Target, a CesT family type III secretion system chaperone from Paraburkholderia: MSTDAMERALAELGKLIGIPDLTFGGDGISHLKGDKQQQLAIKRDDRNYRLVVVGLVALALPEWLDRAVIEELLALGLSPLRDDGAGVGLDSSSGAIVLHQSFRLDQNDAEQLRDGLVQFIGLQTHWSERLSFATMDTLT

Starting binder, a nanobody: QVQLQESGGGLVQAGGSLRLSCAASGNVSVINAMGWYRQAPGKEREFVAGIVWTNLQYADSVKGRFTISRDNAKNTVYLQMNSLKPEDTAVYYCAAFGVMPLPFYWGQGTQVTVSS

The two are predicted to dock like this:
Amino acid sequence: MSTDAMERALAELGKLIGIPDLTFGGDGISHLKGDKQQQLAIKRDDRNYRLVVVGLVALALPEWLDRAVIEELLALGLSPLRDDGAGVGLDSSSGAIVLHQSFRLDQNDAEQLRDGLVQFIGLQTHWSERLSFATMDTLT
Amino acid sequence: QVQLQESGGGLVQAGGSLRLSCAASGNVSVINAMGWYRQAPGKEREFVAGIVWTNLQYADSVKGRFTISRDNAKNTVYLQMNSLKPEDTAVYYCAAFGVMPLPFYWGQGTQVTVSS
């Protein structure tokens, strides 16, 4: 479609973050991998005119977490309602901890998408490290 | 679709070591994380160890004894199990997590038996 605003938005985002061939696959999903192997997905949602970003944080909630950290995660879960921020959830079938955020294209230009994605990756990285034993870069 | 193949299980005496391998094939580019779970008879499946990007997770019961590692060129994760105890006896499952959709891919399992 010559008016495919989702592809144009993703392509402009790609230019801003240095990925010139950034596009959706046939399933409407684009996969990104950062310098430290951070992995996230961007899914087009044409019905709601938005991009949905999803990133894995952890494979399980660590047994050693104290209650205060669990309460921080629960509070983060309400961020989408309070300030359109990233939210966190637990996938009950796997136990995985997942971060997600929606970016409406009628409310975000390419630079705002770039800034939002940078903040999302920072939050994803922060929580993944906080819920892990160590990083491989630290151990090697 | 992702296929996972575990290997390396077996019978070992307490205090011994085993190394499990899990090779991923198929559409491996969608894998964001890989890890190990285990299920002992009469118990629920429990998390053992995992790698999320470069971040490592271990269950408290195996920390210091088990080490998870990865060979990206072979799309393979390993679980080095040292100082094995009879309590470690279980079927060990490899798992892989894709982000979208959120299916968890499971291997068939490999038996580890630790005798006294």

The site spans target strands bearing Ile29, Ala41, Val54 and Leu56, the loop at Leu59 and Ala60, and the stretch from Ser128 to Met136. Numbering is sequential along each chain, not by antibody convention. All structures and outcomes here are computed, and none is measured. Each candidate carries substitutions in the binder and is compared with the reference, the best design so far.

## Candidate 1

Changing tryptophan 53 to tyrosine, asparagine 55 to histidine, glutamine 57 to valine and tyrosine 58 to serine sharply lowers predicted affinity. In the reference, these CDR2 residues touch target Gln37, Ser128, Ala58 and Phe133 respectively, and Gln57 hydrogen-bonds to the target backbone, which a valine side chain cannot do. No reliable pose emerges, so the cause remains open.

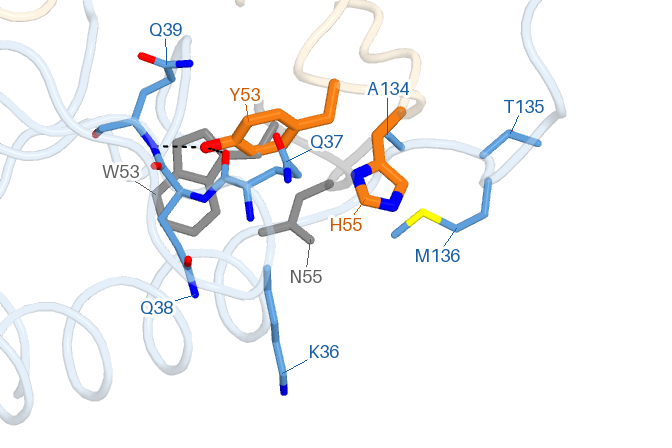
Tryptophan 53 to tyrosine and asparagine 55 to histidine near target Gln37, Gln38 and Met136, with old side chains gray, new ones orange and target residues blue. These views use one predicted model apiece and draw its polar contacts as dashes; some don't hold up in repeat predictions, and the text doesn't count them.

## Candidate 2

With leucine 56 to phenylalanine and phenylalanine 104 to serine, computed affinity is about level. Binder Phe56 keeps the backbone hydrogen bond to target Phe133 but loses the one to Ala134, along with leucine's packing. In CDR3, Ser104 gives up the contact with target Ser94. New packing by binder Asn32, Val99 and Leu102 may compensate.

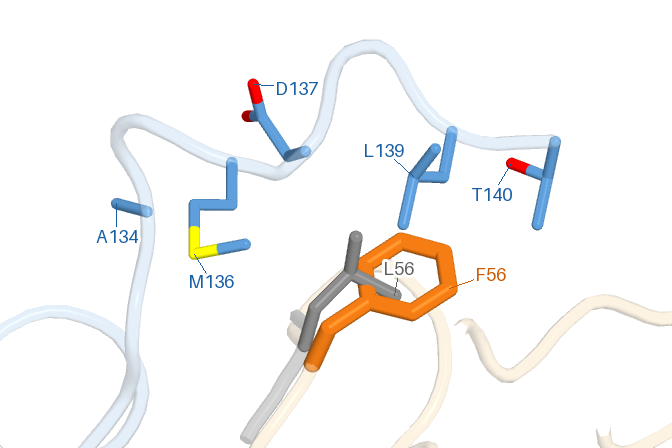
Leucine 56 to phenylalanine beside target Ala134, Met136 and Leu139.

## Candidate 3

Predicted binding after alanine 33 to isoleucine and glutamine 57 to aspartate is worse than that of the reference. Ala33, in CDR1, lies against target Leu59, where isoleucine may be too bulky. Aspartate is shorter than glutamine and lacks its hydrogen-bond donor. With the pose uncertain, both explanations are conjecture.

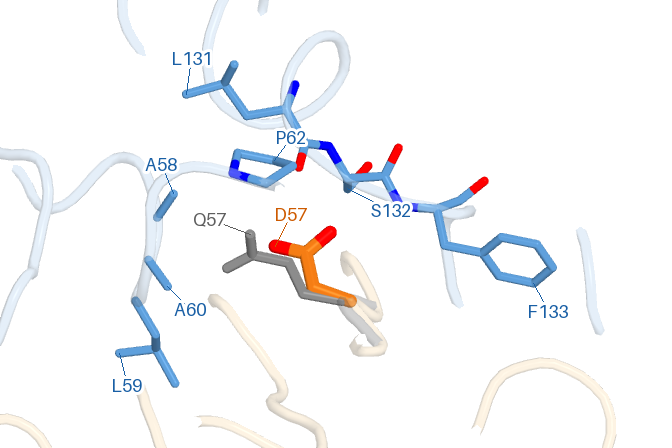
Glutamine 57 to aspartate, laid onto the reference pose near target Leu59, Ala60 and Leu131.

## Candidate 4

Given glycine 35 to asparagine, threonine 54 to isoleucine, tyrosine 58 to arginine and phenylalanine 97 to methionine, much weaker binding is expected. The candidate removes the aromatic rings that meet target Phe133 and the hydrophobic patch of Leu56, Leu59 and Ala96. That could be costly, but there is no dependable pose to show it.

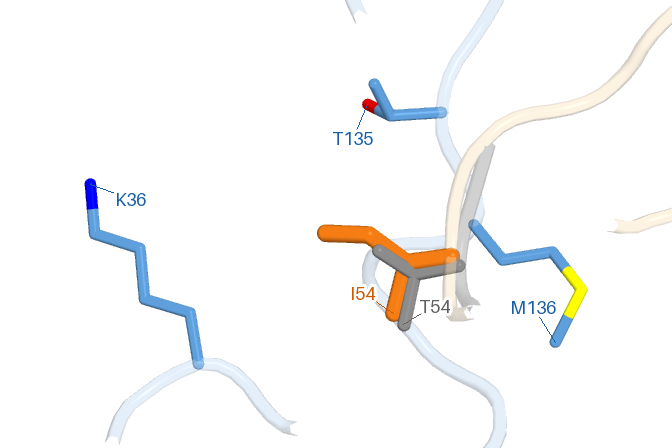
Threonine 54 to isoleucine near target Lys36, Thr135 and Met136.

## Candidate 5

Changing threonine 54 to aspartate and tyrosine 58 to isoleucine leaves predicted affinity about the same. Asp54 retains the hydrogen bond to target Met136, which joins the two backbones and needs no particular side chain. Ile58 still rests on target Phe133, suggesting that a nonaromatic hydrophobe can serve here. The starting design remains the reference.

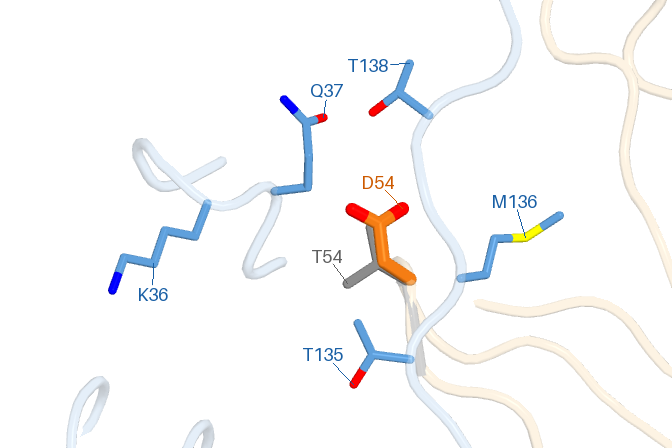
Threonine 54 to aspartate near target Lys36, Gln37 and Met136.

## Candidate 6

With tryptophan 53 to glycine, tyrosine 58 to phenylalanine, leucine 102 to tyrosine and phenylalanine 104 to valine, computed affinity rises. Gly53 surrenders tryptophan's broad contact with target Gln37, Gln38 and the helix at Gln124, so a large ring on that polar surface appears dispensable. Phe58 stays against target Phe133, Tyr102 gains a hydrogen bond to target Asp27, and Val104 only grazes target Ser94. No single substitution can take the credit, and all four enter the new reference.

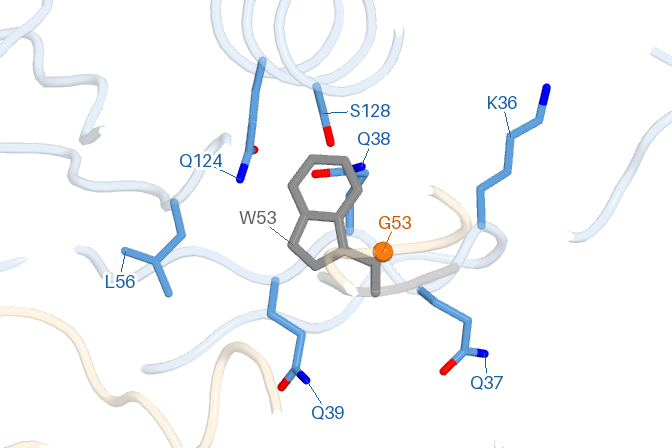
Tryptophan 53 to glycine beside target Gln37, Gln38, Gln124 and Ser128.

## Candidate 7

Predicted binding after threonine 54 to glutamate and tyrosine 102 to leucine is on par with the reference. Glu54 adds packing on target Lys36 and Gln37 and a backbone hydrogen bond with Lys36. Leu102 trades the bond to target Asp27 for packing on Asp91 and Val98. These changes may offset each other, and neither is kept.

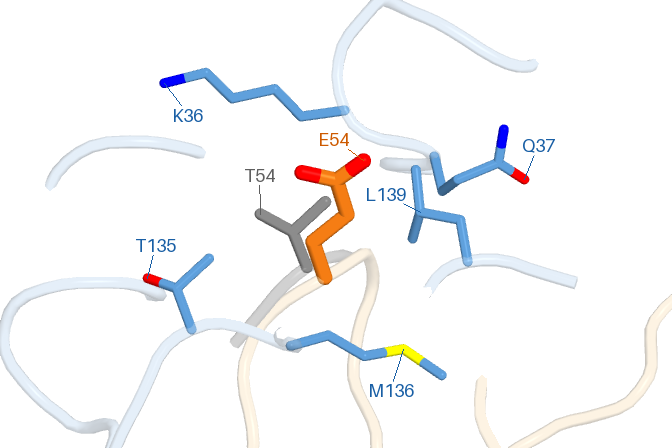
Threonine 54 to glutamate near target Lys36, Gln37 and Met136.

## Candidate 8

Given glutamine 57 to glutamate and valine 104 to leucine, binding is expected to be greatly diminished. Glu57 keeps the hydrogen bond to the backbone of target Leu59 but loses the one to Ala60, plausibly because a carboxylate can accept hydrogen bonds but not donate them. Leu104, like valine, hardly reaches target Ser94. Binder Tyr102 also loses its bond to target Asp27.

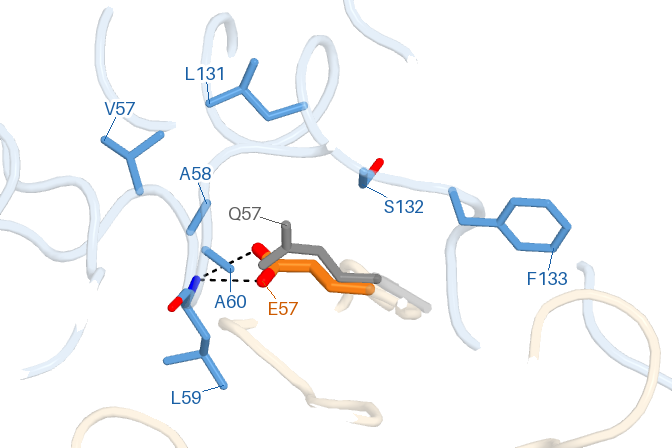
Glutamine 57 to glutamate beside target Ala58, Leu59 and Ala60.

## Candidate 9

Changing glutamine 57 to glutamate and phenylalanine 58 to tyrosine lowers predicted affinity. Tyr58 meets target Phe133 as phenylalanine does. Again the bond to target Ala60 disappears, as does the packing of binder Val52 on target Val57. The repetition casts suspicion on glutamate, although it is never tested alone.

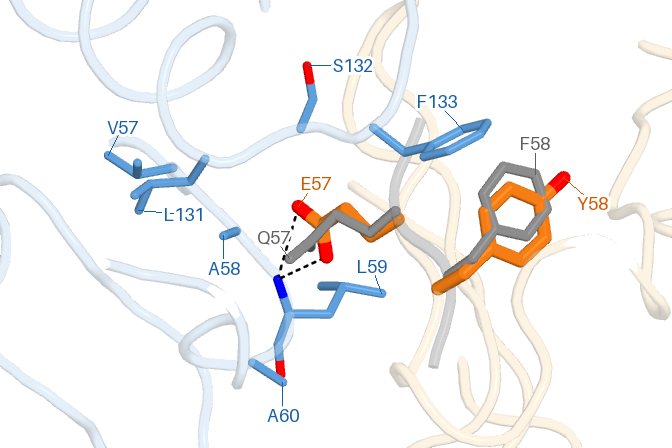
Glutamine 57 to glutamate and phenylalanine 58 to tyrosine near target Leu59, Ala60 and Phe133.

## Candidate 10

With methionine 100 to isoleucine and tyrosine 102 to leucine, computed affinity goes up. In the reference, Met100 merely brushes target Ile29, whereas Ile100 packs against Ile29, Ala41, Lys43 and Val54, a largely nonpolar strand surface suited to a branched hydrocarbon. Leu102 leaves target Asp27 for Asp91 and Val98. The same leucine brings no net gain in candidate 7, which points tentatively to Ile100. Both substitutions are carried forward.

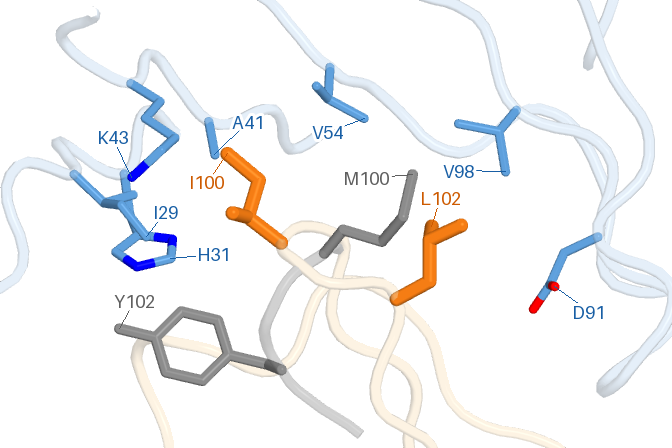
Methionine 100 to isoleucine and tyrosine 102 to leucine against target Ile29, Ala41, Val54 and Val98.

## Candidate 11

Predicted binding after serine 29 to aspartate, alanine 33 to lysine, isoleucine 100 to methionine and leucine 102 to serine is far worse than that of the reference. The binder adopts a different pose. Met100 preserves isoleucine's contacts, but Ser102 abandons target Asp91 and Val98, and Lys33 bonds to the backbone of target Ser94. A long, charged side chain may fit poorly where alanine sits near target Leu56 and Leu59.

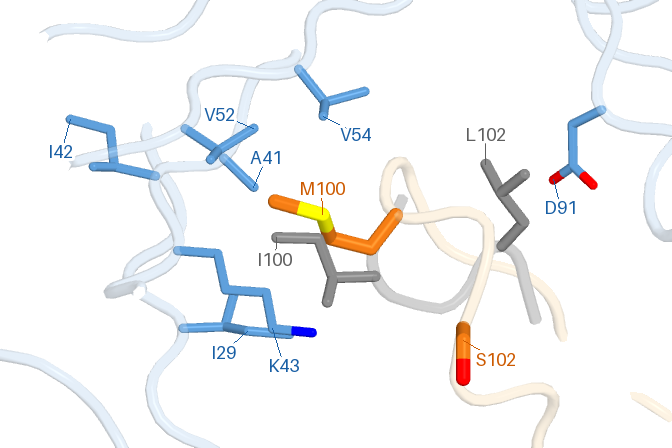
Isoleucine 100 to methionine and leucine 102 to serine near target Ile29, Val54 and Asp91.

## Candidate 12

Given glycine 50 to serine, valine 52 to leucine, isoleucine 100 to threonine and leucine 102 to phenylalanine, weaker binding is expected. Ser50 gains packing on target Leu59, while binder Leu52 and Phe47 lose it. The smaller, more polar Thr100 retains only target Val54, and Phe102 lets go of target Val98. Thinner hydrophobic packing probably contributes to the decline.

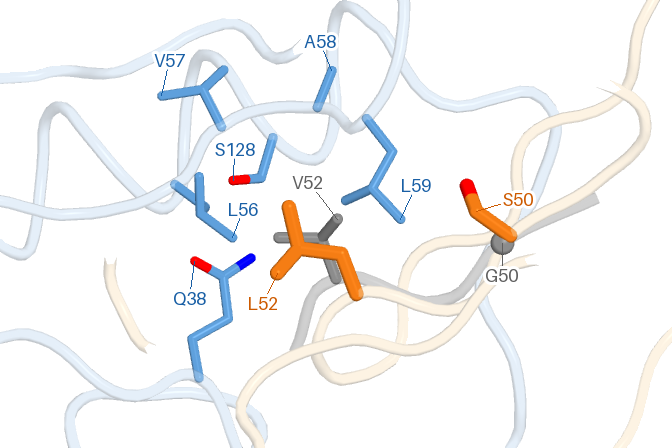
Valine 52 to leucine and glycine 50 to serine near target Leu56, Val57 and Leu59.

## Candidate 13

Changing asparagine 32 to aspartate and threonine 54 to glycine reduces predicted affinity. Asp32 still touches target Gln39 and Leu56 but loses the hydrogen bond to the backbone of Leu40, perhaps for want of an amide donor. Gly54 keeps its bond with target Met136 but no longer engages Lys36. Either loss could matter.

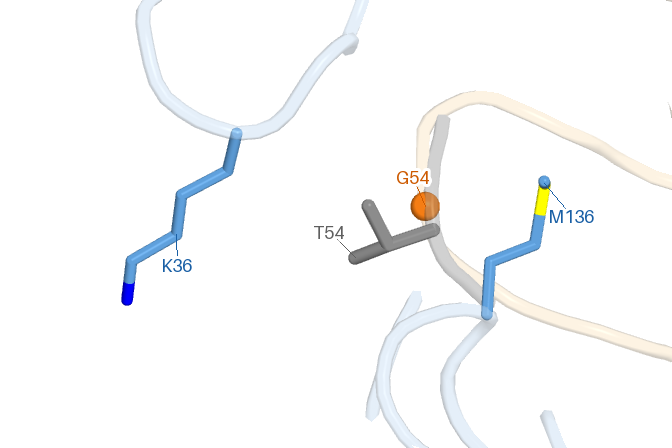
Threonine 54 to glycine between target Lys36 and Met136.

## Candidate 14

With asparagine 55 to alanine and isoleucine 100 to phenylalanine, computed affinity improves. Phe100 keeps isoleucine's contacts and also reaches target Val52, suggesting that the ring covers the nonpolar surface more fully. Ala55 still touches target Ser128 but gives up the hydrogen bond to it and the contacts with Glu129 and Ser132, which therefore seem expendable. Binder Asn32 shifts its backbone partners from target Leu40 to Gln39 and Leu56. The pair enters the reference, with the separate contributions unresolved.

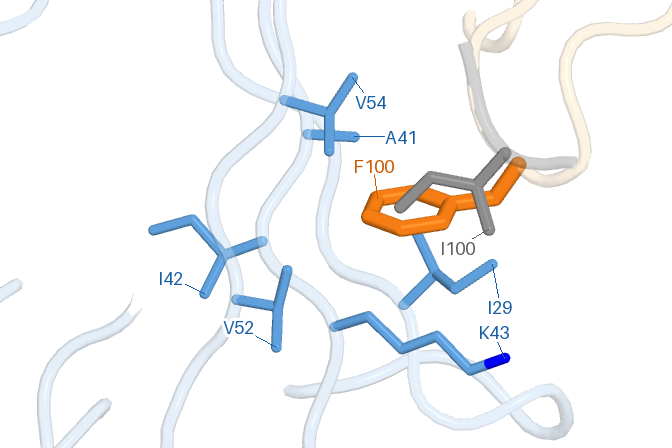
Isoleucine 100 to phenylalanine against target Ile29, Ala41, Lys43, Val52 and Val54.

## Candidate 15

Predicted binding after alanine 55 to asparagine, phenylalanine 58 to tyrosine, phenylalanine 97 to tyrosine and phenylalanine 100 to isoleucine falls far below that of the reference. Ile100 loses target Ala41 and Val52, and Tyr97 loses target Leu56 and Ala96, while Tyr58 stays on target Phe133. Asn55 hydrogen-bonds to target Ser128 and Thr135, but this apparently cannot replace the lost nonpolar contact.

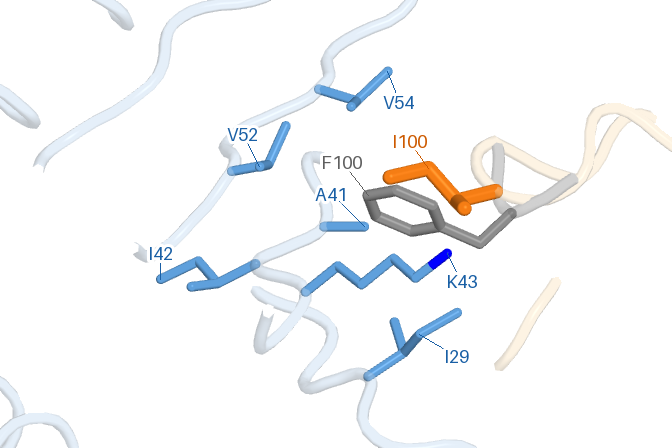
Phenylalanine 100 to isoleucine near target Ile29, Ala41, Val52 and Val54.

## Candidate 16

Given serine 29 to aspartate, isoleucine 51 to valine, leucine 56 to isoleucine and phenylalanine 97 to tyrosine, binding is expected to be essentially unaltered. Binder Asp29 remains peripheral, and Val51 packs on target Met136. Ile56 packs less widely than leucine but preserves the backbone bonds to target Phe133 and Ala134. Tyr97 holds target Leu56 and Leu59 here, so its hydroxyl can evidently be accommodated. The reference stands.

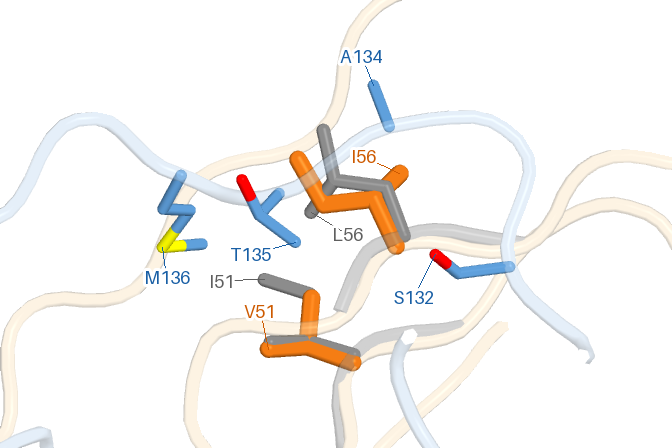
Leucine 56 to isoleucine and isoleucine 51 to valine near target Ala134, Thr135 and Met136.

## Candidate 17

Changing alanine 55 to asparagine and glutamine 57 to glutamate greatly lowers predicted affinity. Asn55 regains its hydrogen bond to target Ser128, while Glu57 once more forfeits the bond to target Ala60. Binder Asn32 and Asn72 also lose their bonds to target Leu56 and Gln37 respectively. The result fits a preference for glutamine, though Asn55 may share responsibility.

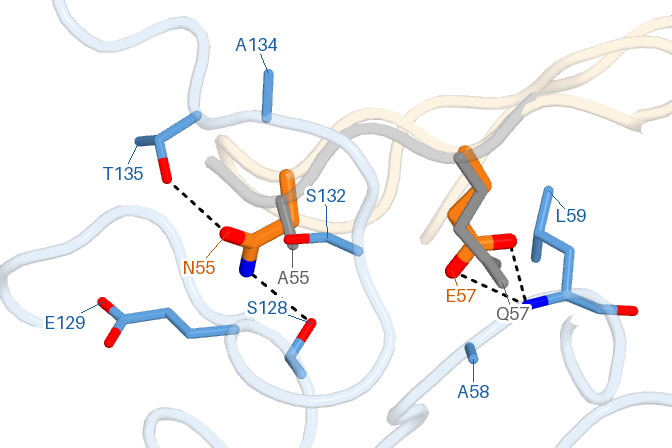
Glutamine 57 to glutamate and alanine 55 to asparagine near target Leu59, Ser128 and Ser132.

## What the predictions favor

Candidate 14 is the best design overall, with a confidently modelled interface and far better predicted binding than the start. It differs from the start at Gly53, Ala55, Phe58, Phe100 and Val104.

Final sequence: QVQLQESGGGLVQAGGSLRLSCAASGNVSVINAMGWYRQAPGKEREFVAGIVGTALQFADSVKGRFTISRDNAKNTVYLQMNSLKPEDTAVYYCAAFGVFPLPVYWGQGTQVTVSS

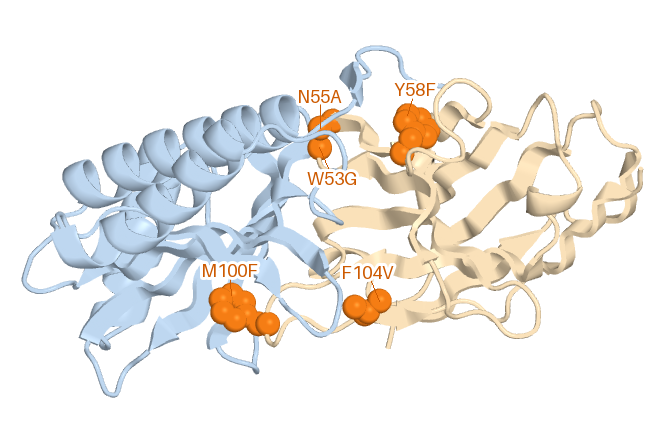
The whole final complex, with the target pale blue, the binder pale orange and side chains that differ from the start as orange spheres.

In CDR3, the predictions favor a large hydrophobe at position 100, preferably phenylalanine, over target Ile29, Ala41, Val52 and Val54. They also favor an aromatic ring at 97 against target Leu56 and Leu59, with leucine at 102 on target Val98.

In CDR2, they favor valine at 52 against target residues 56 to 59, backbone pairing from 54 and 56 to the target's Phe133 to Met136 stretch, and a hydrophobe at 58 on target Phe133. Small residues suffice at 53 and 55. Neutral amides are preferred at Gln57 and at Asn32 in CDR1, both of which hydrogen-bond to the target backbone.

Because substitutions always come in groups, the cautions are inferences. The predictions argue most consistently against an acidic residue at binder position 57, and more tentatively against aspartate at 32, bulk at 33 and small polar side chains at 100 or 102.